# Side-chain replacements in a minibinder against archaeal HypA

A phenylalanine on a loop is the most distinctive residue of this site, which also takes in the target's N-terminus and a helical face rich in nonpolar side chains. The target is the archaeal hydrogenase maturation nickel metallochaperone HypA, possibly just one domain of it, and the binder is an 84-residue helical minibinder.

Target sequence: MVKVENFLCPRCGAFFNGFTALSRRDNKTNICSPCGTDEAMFDLNIHLFEDGKEKEILIEKEVKWLKHE

Starting binder: LRHEYREVMRLINRIANIVRARGLSQAPLDALRDMRNIARNEFMIMMMHERAGSPMAPMLRRQVRRLLRSMRRRFRRVLRRLLH

Backbone model:
Amino acid sequence: MVKVENFLCPRCGAFFNGFTALSRRDNKTNICSPCGTDEAMFDLNIHLFEDGKEKEILIEKEVKWLKHE
Amino acid sequence: LRHEYREVMRLINRIANIVRARGLSQAPLDALRDMRNIARNEFMIMMMHERAGSPMAPMLRRQVRRLLRSMRRRFRRVLRRLLH
Repeated sequence: MVKVENFLCPRCGAFFNGFTALSRRDNKTNICSPCGTDEAMFDLNIHLFEDGKEKEILIEKEVKWLKHE
Repeated sequence: LRHEYREVMRLINRIANIVRARGLSQAPLDALRDMRNIARNEFMIMMMHERAGSPMAPMLRRQVRRLLRSMRRRFRRVLRRLLH
């Protein structure tokens, strides 16, 4: 049986009990499933609906959590 | 909860079919695959705990329900925007 452990998600700062996802931003950092979903959903919407400067602005904001060290 | 899981998977398939039919890039398909894997893994782990009678099962069920409802809402929005 797969053990479910509590961990602190570095992307959202909330405690999560469950299976972790790898962040799409660096392919190294474990994040909670909701954050993994948010990253994938962001990428889906960007590639389907956004272009130009708006895309660059949104991407810059999305990766800021990785720069908090 | 299984019904919501199957509905999310059907929505993913519908969006993927539109993406492929329009000849769009692989990136949106990769994002859809990642979300399918997240939903599948969370649902399967919850099912394993329920079958085993684990004390974690009720919490995992609530967590999976929240995830699936969120995905369903967001995928429905994507479909509406695609079918405009």

All the structures and binding effects here are computed predictions, and none has been measured. Each mutant is built on the baseline, meaning the best design so far, and compared with it. Replacements are always in the binder, which meets the target through its second and third helices.

## 1. Methionine in place of Leu24, isoleucine in place of Pro28

The way I see it, this pair is a non-event for predicted binding. Met24, in a binder loop, settles against target Leu48, which leucine only grazes. Ile28 keeps proline's contacts with target His47 and Leu48 and adds Leu44. Meanwhile binder Val78 loses target Phe49, which may offset the gains. The starting design remains the baseline.

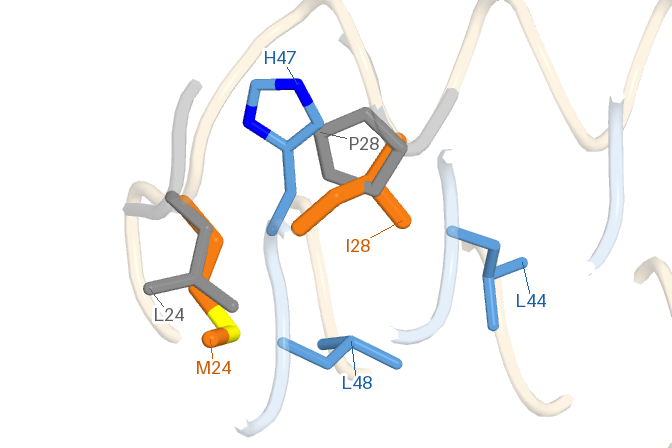
Met24 and Ile28 near target Leu44, His47 and Leu48, with old side chains gray, new ones orange and target residues blue. Each close-up shows one of several predicted models, with close polar atoms joined by dashes; some don't hold up in repeat predictions, and the text doesn't count them.

## 2. Isoleucine in place of Val19

The binder is altered by isoleucine at position 19, and its modelled grip stays as it was. From the first helix, valine just brushes target Leu48, while isoleucine, one carbon larger, rests against it. That small nonpolar addition seems too little to matter, so valine stays.

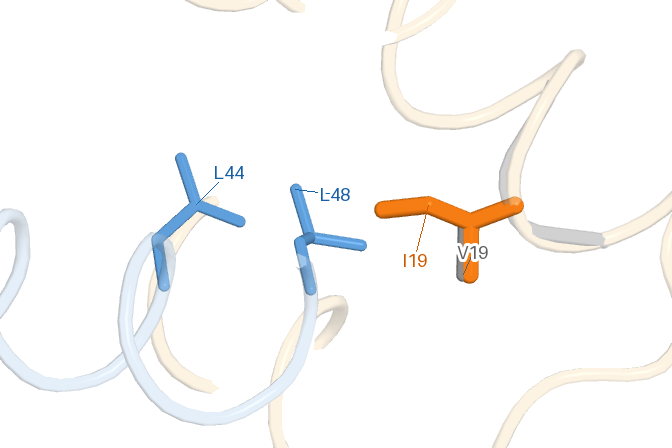
Isoleucine in place of Val19, with target Leu44 and Leu48.

## 3. Leucine in place of Pro28

The Leu28 mutant, set against the baseline, is predicted to be an equivalent binder. Like isoleucine, leucine reaches target Leu44 while keeping His47 and Leu48. Extra nonpolar bulk early in the second helix apparently fits without paying off, and proline stays.

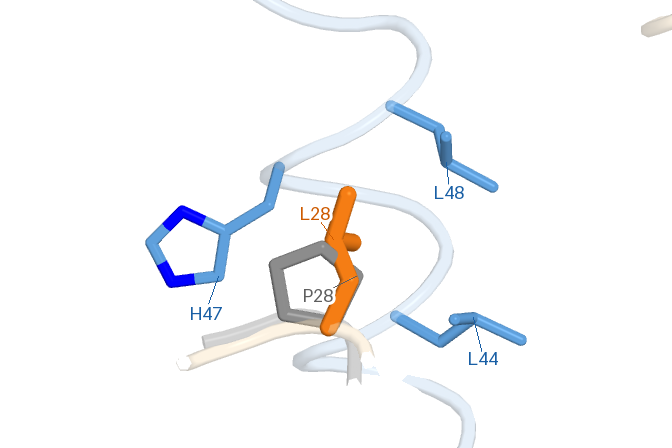
Leucine in place of Pro28, with target Leu44, His47 and Leu48.

## 4. Asparagine in place of Glu42, glutamate in place of Met48

Adding these two replacements to the second helix should make binding tighter, according to the prediction. Asn42 keeps glutamate's hydrogen bond to target Ser33 with a shorter, neutral side chain, though it no longer packs against that serine. Where Met48 only skims target Met1 and Val2, Glu48 lies against both and hydrogen-bonds to the Val2 backbone. Binder Ile38 also gains target Ala21.

A carboxylate can accept a backbone hydrogen bond far better than methionine can, which offers one explanation, but neither replacement is tested alone. Both go into the new baseline.

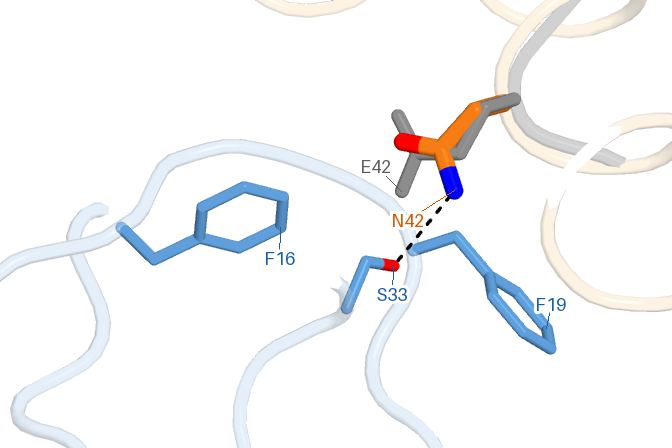
Asparagine in place of Glu42, with target Phe16, Phe19 and Ser33.

## 5. Tryptophan in place of Leu60, proline in place of Met71

Set against the baseline, this mutant's predicted binding is inferior. Both positions lie in the third helix. Trp60 trades leucine's contact with target Val4 for Gly18 and Phe19, while Pro71 only grazes target Thr37 and Met41, where methionine sits firmly against Thr37. Binder Leu67 gains target Pro34, but Ile38 loses target Ala21, and Glu48 loses both target Met1 and its bond to the Val2 backbone.

Proline may distort the helix, or the bulky indole may shift the binder. The two effects cannot be separated, and both replacements are dropped.

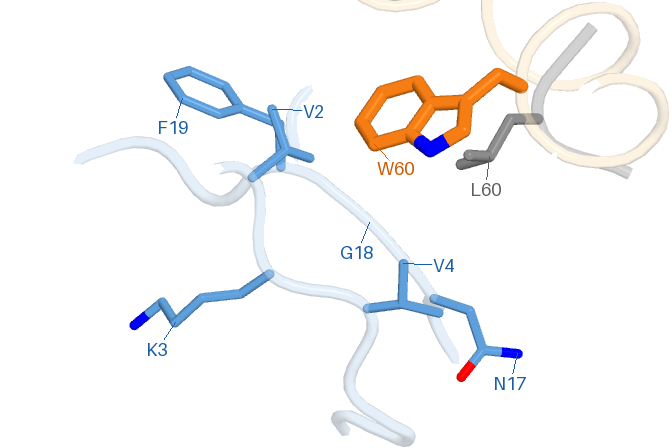
Tryptophan in place of Leu60, with target Val2, Lys3, Val4, Asn17, Gly18 and Phe19.

## 6. Aspartate in place of Glu7

As I read the prediction, shortening this acid does nothing for binding. Neither side chain makes lasting contact with the target from this spot on the first helix, and the charge is unchanged. Binder Pro28 loses target Leu48, with no evident cost. Glutamate stays.

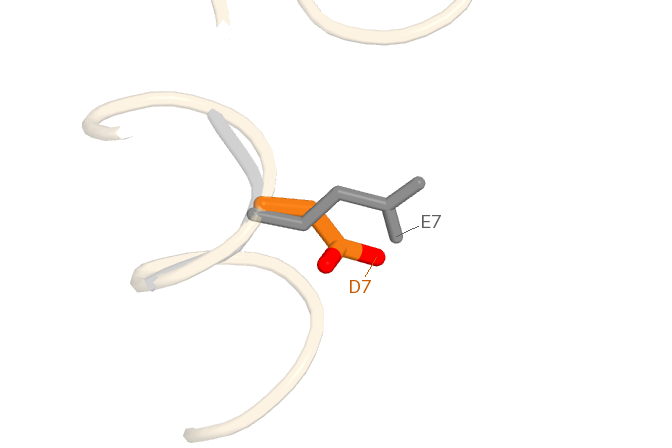
Aspartate in place of Glu7, with no target residue close enough to draw.

## 7. Asparagine in place of Gln63

The binder takes asparagine at position 63, and its predicted grip is tightened. Both amides lie against target Phe16 and hydrogen-bond to the backbone of target Asn17. The difference appears across on the second helix, where binder Ile38 and Asn42 now touch target Phe19, and Asn42 bonds to its backbone.

My inference is that making the same bond with a shorter side chain lets the target loop nestle closer. Asn63 joins Asn42 and Glu48 in the baseline.

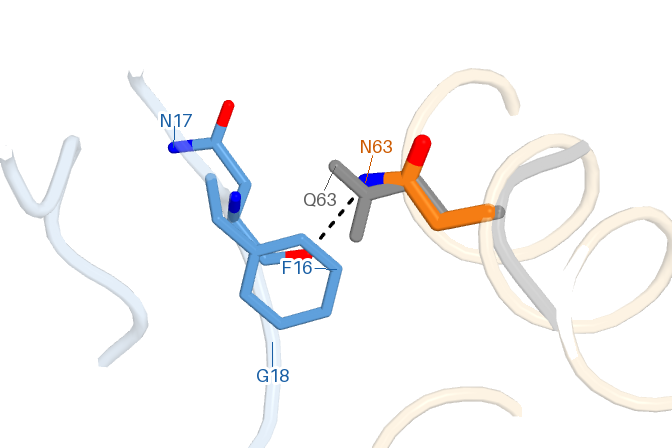
Asparagine in place of Gln63, with target Phe16, Asn17 and Gly18.

## 8. Proline in place of Ser25, alanine in place of Pro28

This double mutant is computed to bind about as well as the baseline. In the binder's loop, Pro25 brushes target His47, whereas serine has no lasting partner. Ala28 turns proline's packing against target His47 and Leu48 into glancing contact with those two and Leu44. Position 28 thus seems to tolerate less bulk as well as more. Neither replacement is kept.

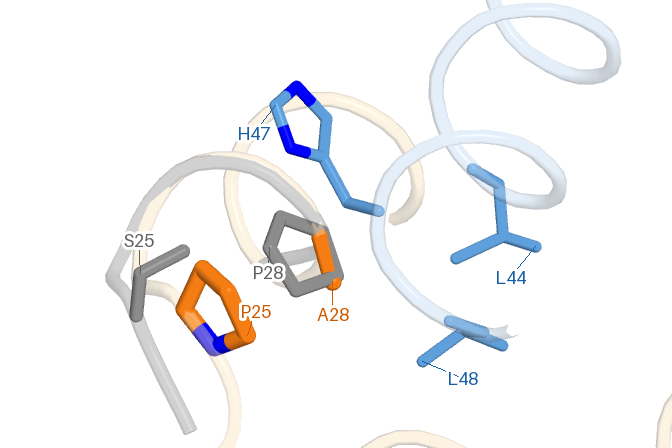
Proline in place of Ser25 and alanine in place of Pro28, with target Leu44, His47 and Leu48.

## 9. Leucine in place of Ile38, histidine in place of Phe43

Adding this pair should leave modelled binding no different. Leu38 keeps isoleucine's contacts with target Phe19, Ser33 and Gly36, and exchanges Ala21 for Thr37. A nonpolar side chain of the same size presumably fills the space about as well. Binder position 43 stays off the target with either ring. The baseline stands.

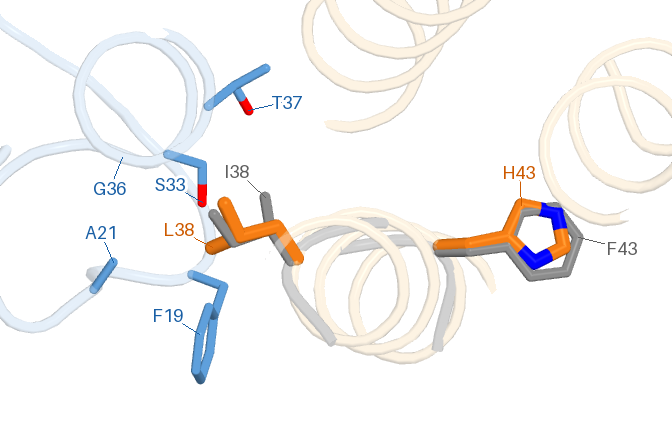
Leucine in place of Ile38 and histidine in place of Phe43, with target Phe19, Ala21, Ser33, Gly36 and Thr37.

## 10. Proline in place of Ser25

The Pro25 mutant is compared with the baseline, and its predicted binding is indistinguishable. With Pro28 still present, neither serine nor proline at position 25 holds on to the target. Any stiffening of the loop brings no visible benefit, and serine stays.

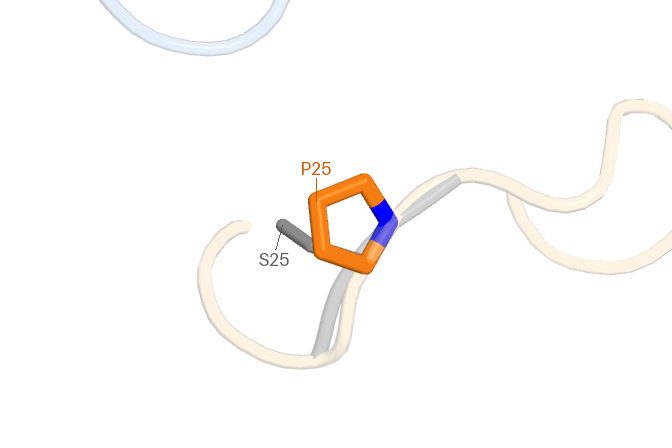
Proline in place of Ser25, with no target residue close enough to draw.

## 11. Lysine in place of Ala27

To my eye, lysine here is neutral for predicted binding. It leans on target His47 just as alanine does, and its positive charge finds no salt bridge. The extra length probably points into solvent. Alanine stays.

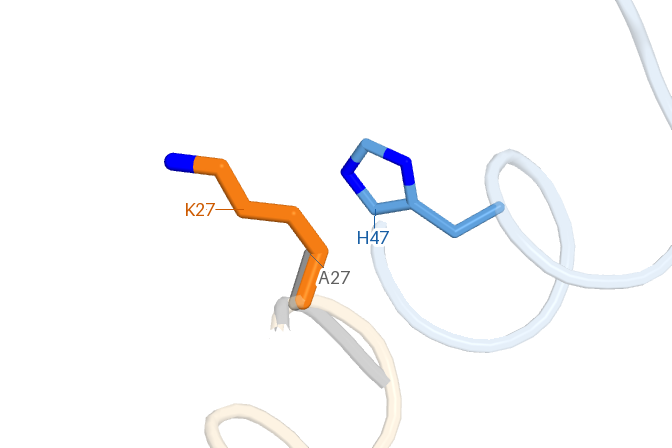
Lysine in place of Ala27, with target His47.

## 12. Aspartate in place of Asn41

The binder is altered by aspartate at position 41, and its predicted grip is greatly loosened. Asp41 still touches target Phe19, as asparagine does, but binder Ile38 and Asn42 lose their packing against that residue, and binder Asn63 loses target Phe16.

The two side chains are nearly the same shape, so I suspect the chemistry. A carboxylate is costly to strip of water beside an aromatic ring, and it may unsettle the whole loop. Asparagine stays.

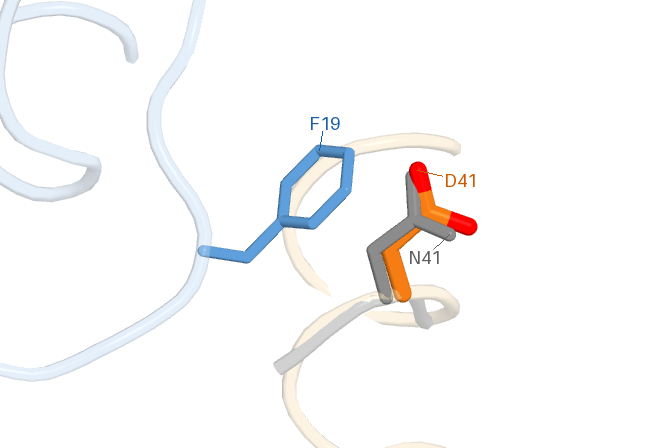
Aspartate in place of Asn41, with target Phe19.

## 13. Alanine in place of Pro28, tyrosine in place of His49

This mutant comes out level with the baseline in predicted binding. Ala28 again only skims target Leu44, His47 and Leu48. Tyr49 keeps histidine's contacts with target Met1 and Val4 and its bond to the Val2 backbone, adding packing against Val2 and a bond to the Val4 backbone. Binder Met35 loses target Thr37, however, and binder Ser54 loses target Met1. Neither replacement is carried forward.

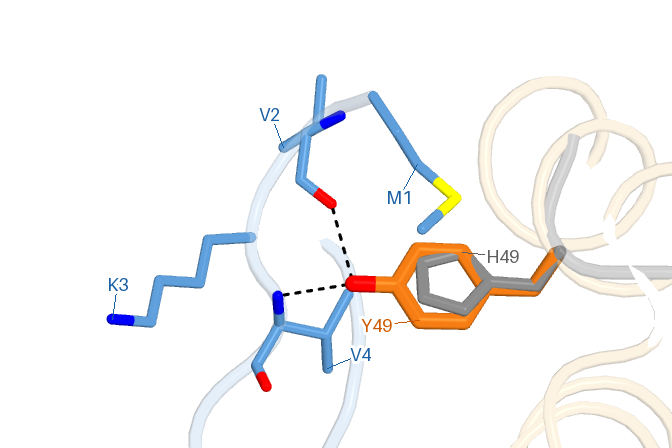
Tyrosine in place of His49, with target Met1, Val2, Lys3 and Val4.

## 14. Glutamine in place of Ile38, valine in place of Glu48

Together these replacements are expected to make binding much weaker. Gln38 gives up isoleucine's packing against target Phe19, Ala21, Ser33 and Gly36, instead touching Thr37 and hydrogen-bonding to it and to the Ser33 backbone. Val48 loses target Met1, and its side chain cannot make glutamate's bond to the Val2 backbone.

The wider interface shifts too. Binder Ala31, Met35 and Asn41 lose target Ala40, Thr37 and Phe19 respectively, while the third helix gains contacts with those last two and Leu44. Either replacement could be responsible, and both are dropped.

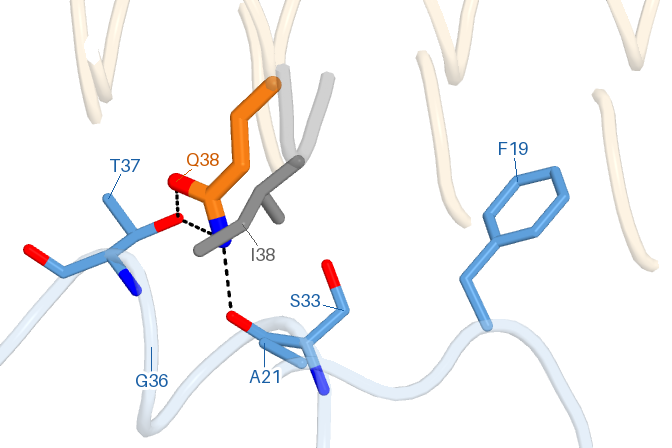
Glutamine in place of Ile38, with target Phe19, Ala21, Ser33, Gly36 and Thr37.

## 15. Lysine in place of Ala27, tyrosine in place of His49

Beside the baseline, this mutant's computed binding cannot be told apart. Lys27 keeps alanine's contact with target His47, and Tyr49 again adds a bond to the target's Val4 backbone. Binder Met35 and Ser54 again lose target Thr37 and Met1, so gains and losses may cancel. The baseline is unchanged.

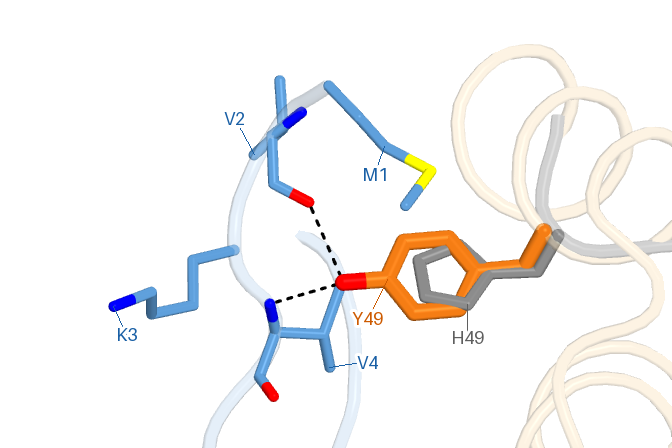
Tyrosine in place of His49, with target Met1, Val2, Lys3 and Val4.

## 16. Methionine in place of Leu24, tyrosine in place of Ala52

The way I see it, these larger side chains leave predicted binding where it is. Met24 firms up a light touch on target Leu48, and Tyr52 does the same on target Met1. Both contacts lie at the ends of the site, where added surface may count for little. Neither is kept.

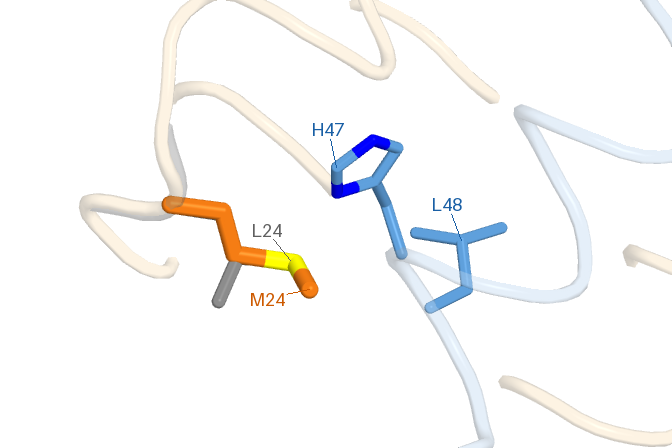
Methionine in place of Leu24, with target His47 and Leu48.

## 17. Phenylalanine in place of Asp30, alanine in place of Ile38

With these two changes to the second helix, the binder's modelled grip is far looser. Phe30 loses aspartate's faint contact with target Arg24 and finds no substitute. Ala38 merely grazes target Thr37, giving up Phe19, Ala21, Ser33 and Gly36. Binder Asn41 loses target Phe19, Asn42 loses its bond to that residue's backbone, and Ala31 loses target Ala40. Binder Leu67 and Phe75 gain target Thr37 and Leu44.

The glutamine mutant shifts similarly, so I suspect position 38 needs nonpolar bulk, although it is never changed alone. Both replacements are dropped.

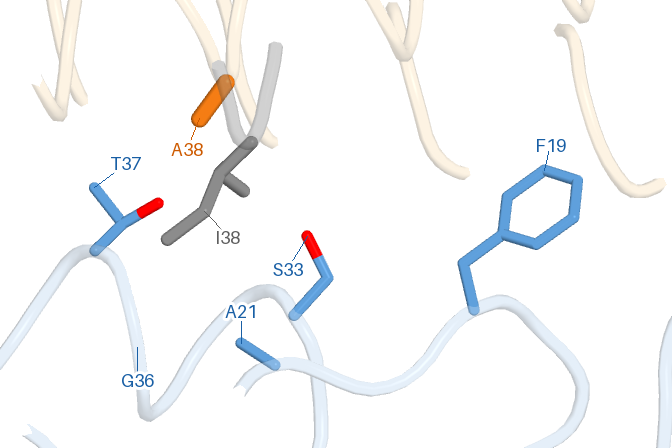
Alanine in place of Ile38, with target Phe19, Ala21, Ser33, Gly36 and Thr37.

## 18. Tyrosine in place of His49

On its own, Tyr49 gives a predicted equal of the baseline. It preserves histidine's contacts and adds the bond to the target's Val4 backbone, while target Met1 gains binder Ala52 and loses Ser54. The contacts do not explain why the extra bond brings no benefit. Histidine stays.

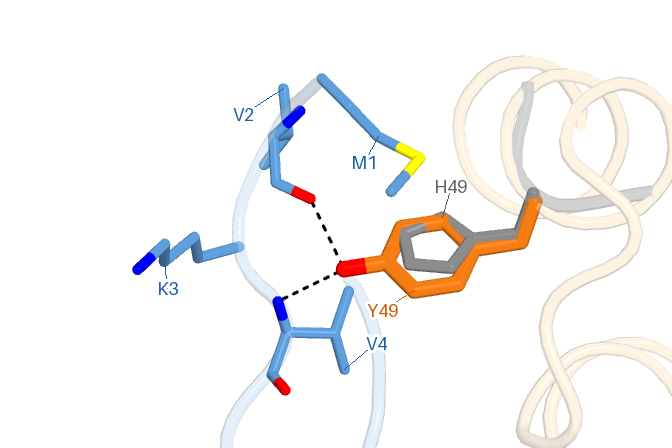
Tyrosine in place of His49, with target Met1, Val2, Lys3 and Val4.

## What this target wants from a binder

The best design is mutant 7, carrying Asn42, Glu48 and Asn63. It is predicted to bind far better than the starting design, with a confidently modelled interface.

Final binder: LRHEYREVMRLINRIANIVRARGLSQAPLDALRDMRNIARNNFMIMMEHERAGSPMAPMLRRNVRRLLRSMRRRFRRVLRRLLH

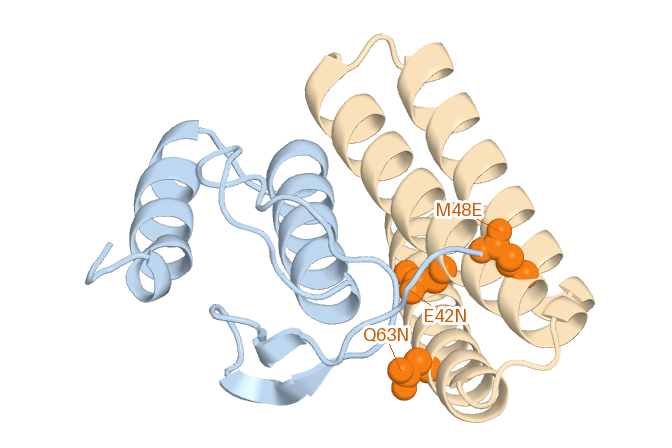
The final complex, with the target pale blue, the binder pale orange and side chains that differ from the start as orange spheres.

Around target Phe19, the predictions favor a close, uncharged fit: isoleucine or leucine at binder position 38, and short neutral amides at 41, 42 and 63. At the target's N-terminus, they favor side chains that can bond to the backbone, with glutamate at binder position 48 and histidine or tyrosine at 49. The support for positions 38, 42 and 48 comes only from paired replacements.

Along the target's helical face, binder Ala31, Leu32, Met35, Phe75, Val78 and Leu82 supply nonpolar packing, while binder Asp34 and Arg74 form salt bridges with target Arg24 and Asp38. These positions are never varied, so their importance is inferred from the structure.

The predictions argue most clearly against aspartate at binder position 41. They also disfavor the pairs that put a small or polar residue at 38, and tryptophan at 60 combined with proline at 71. Extra bulk near target His47, Leu48 or Met1 is tolerated but brings no predicted gain.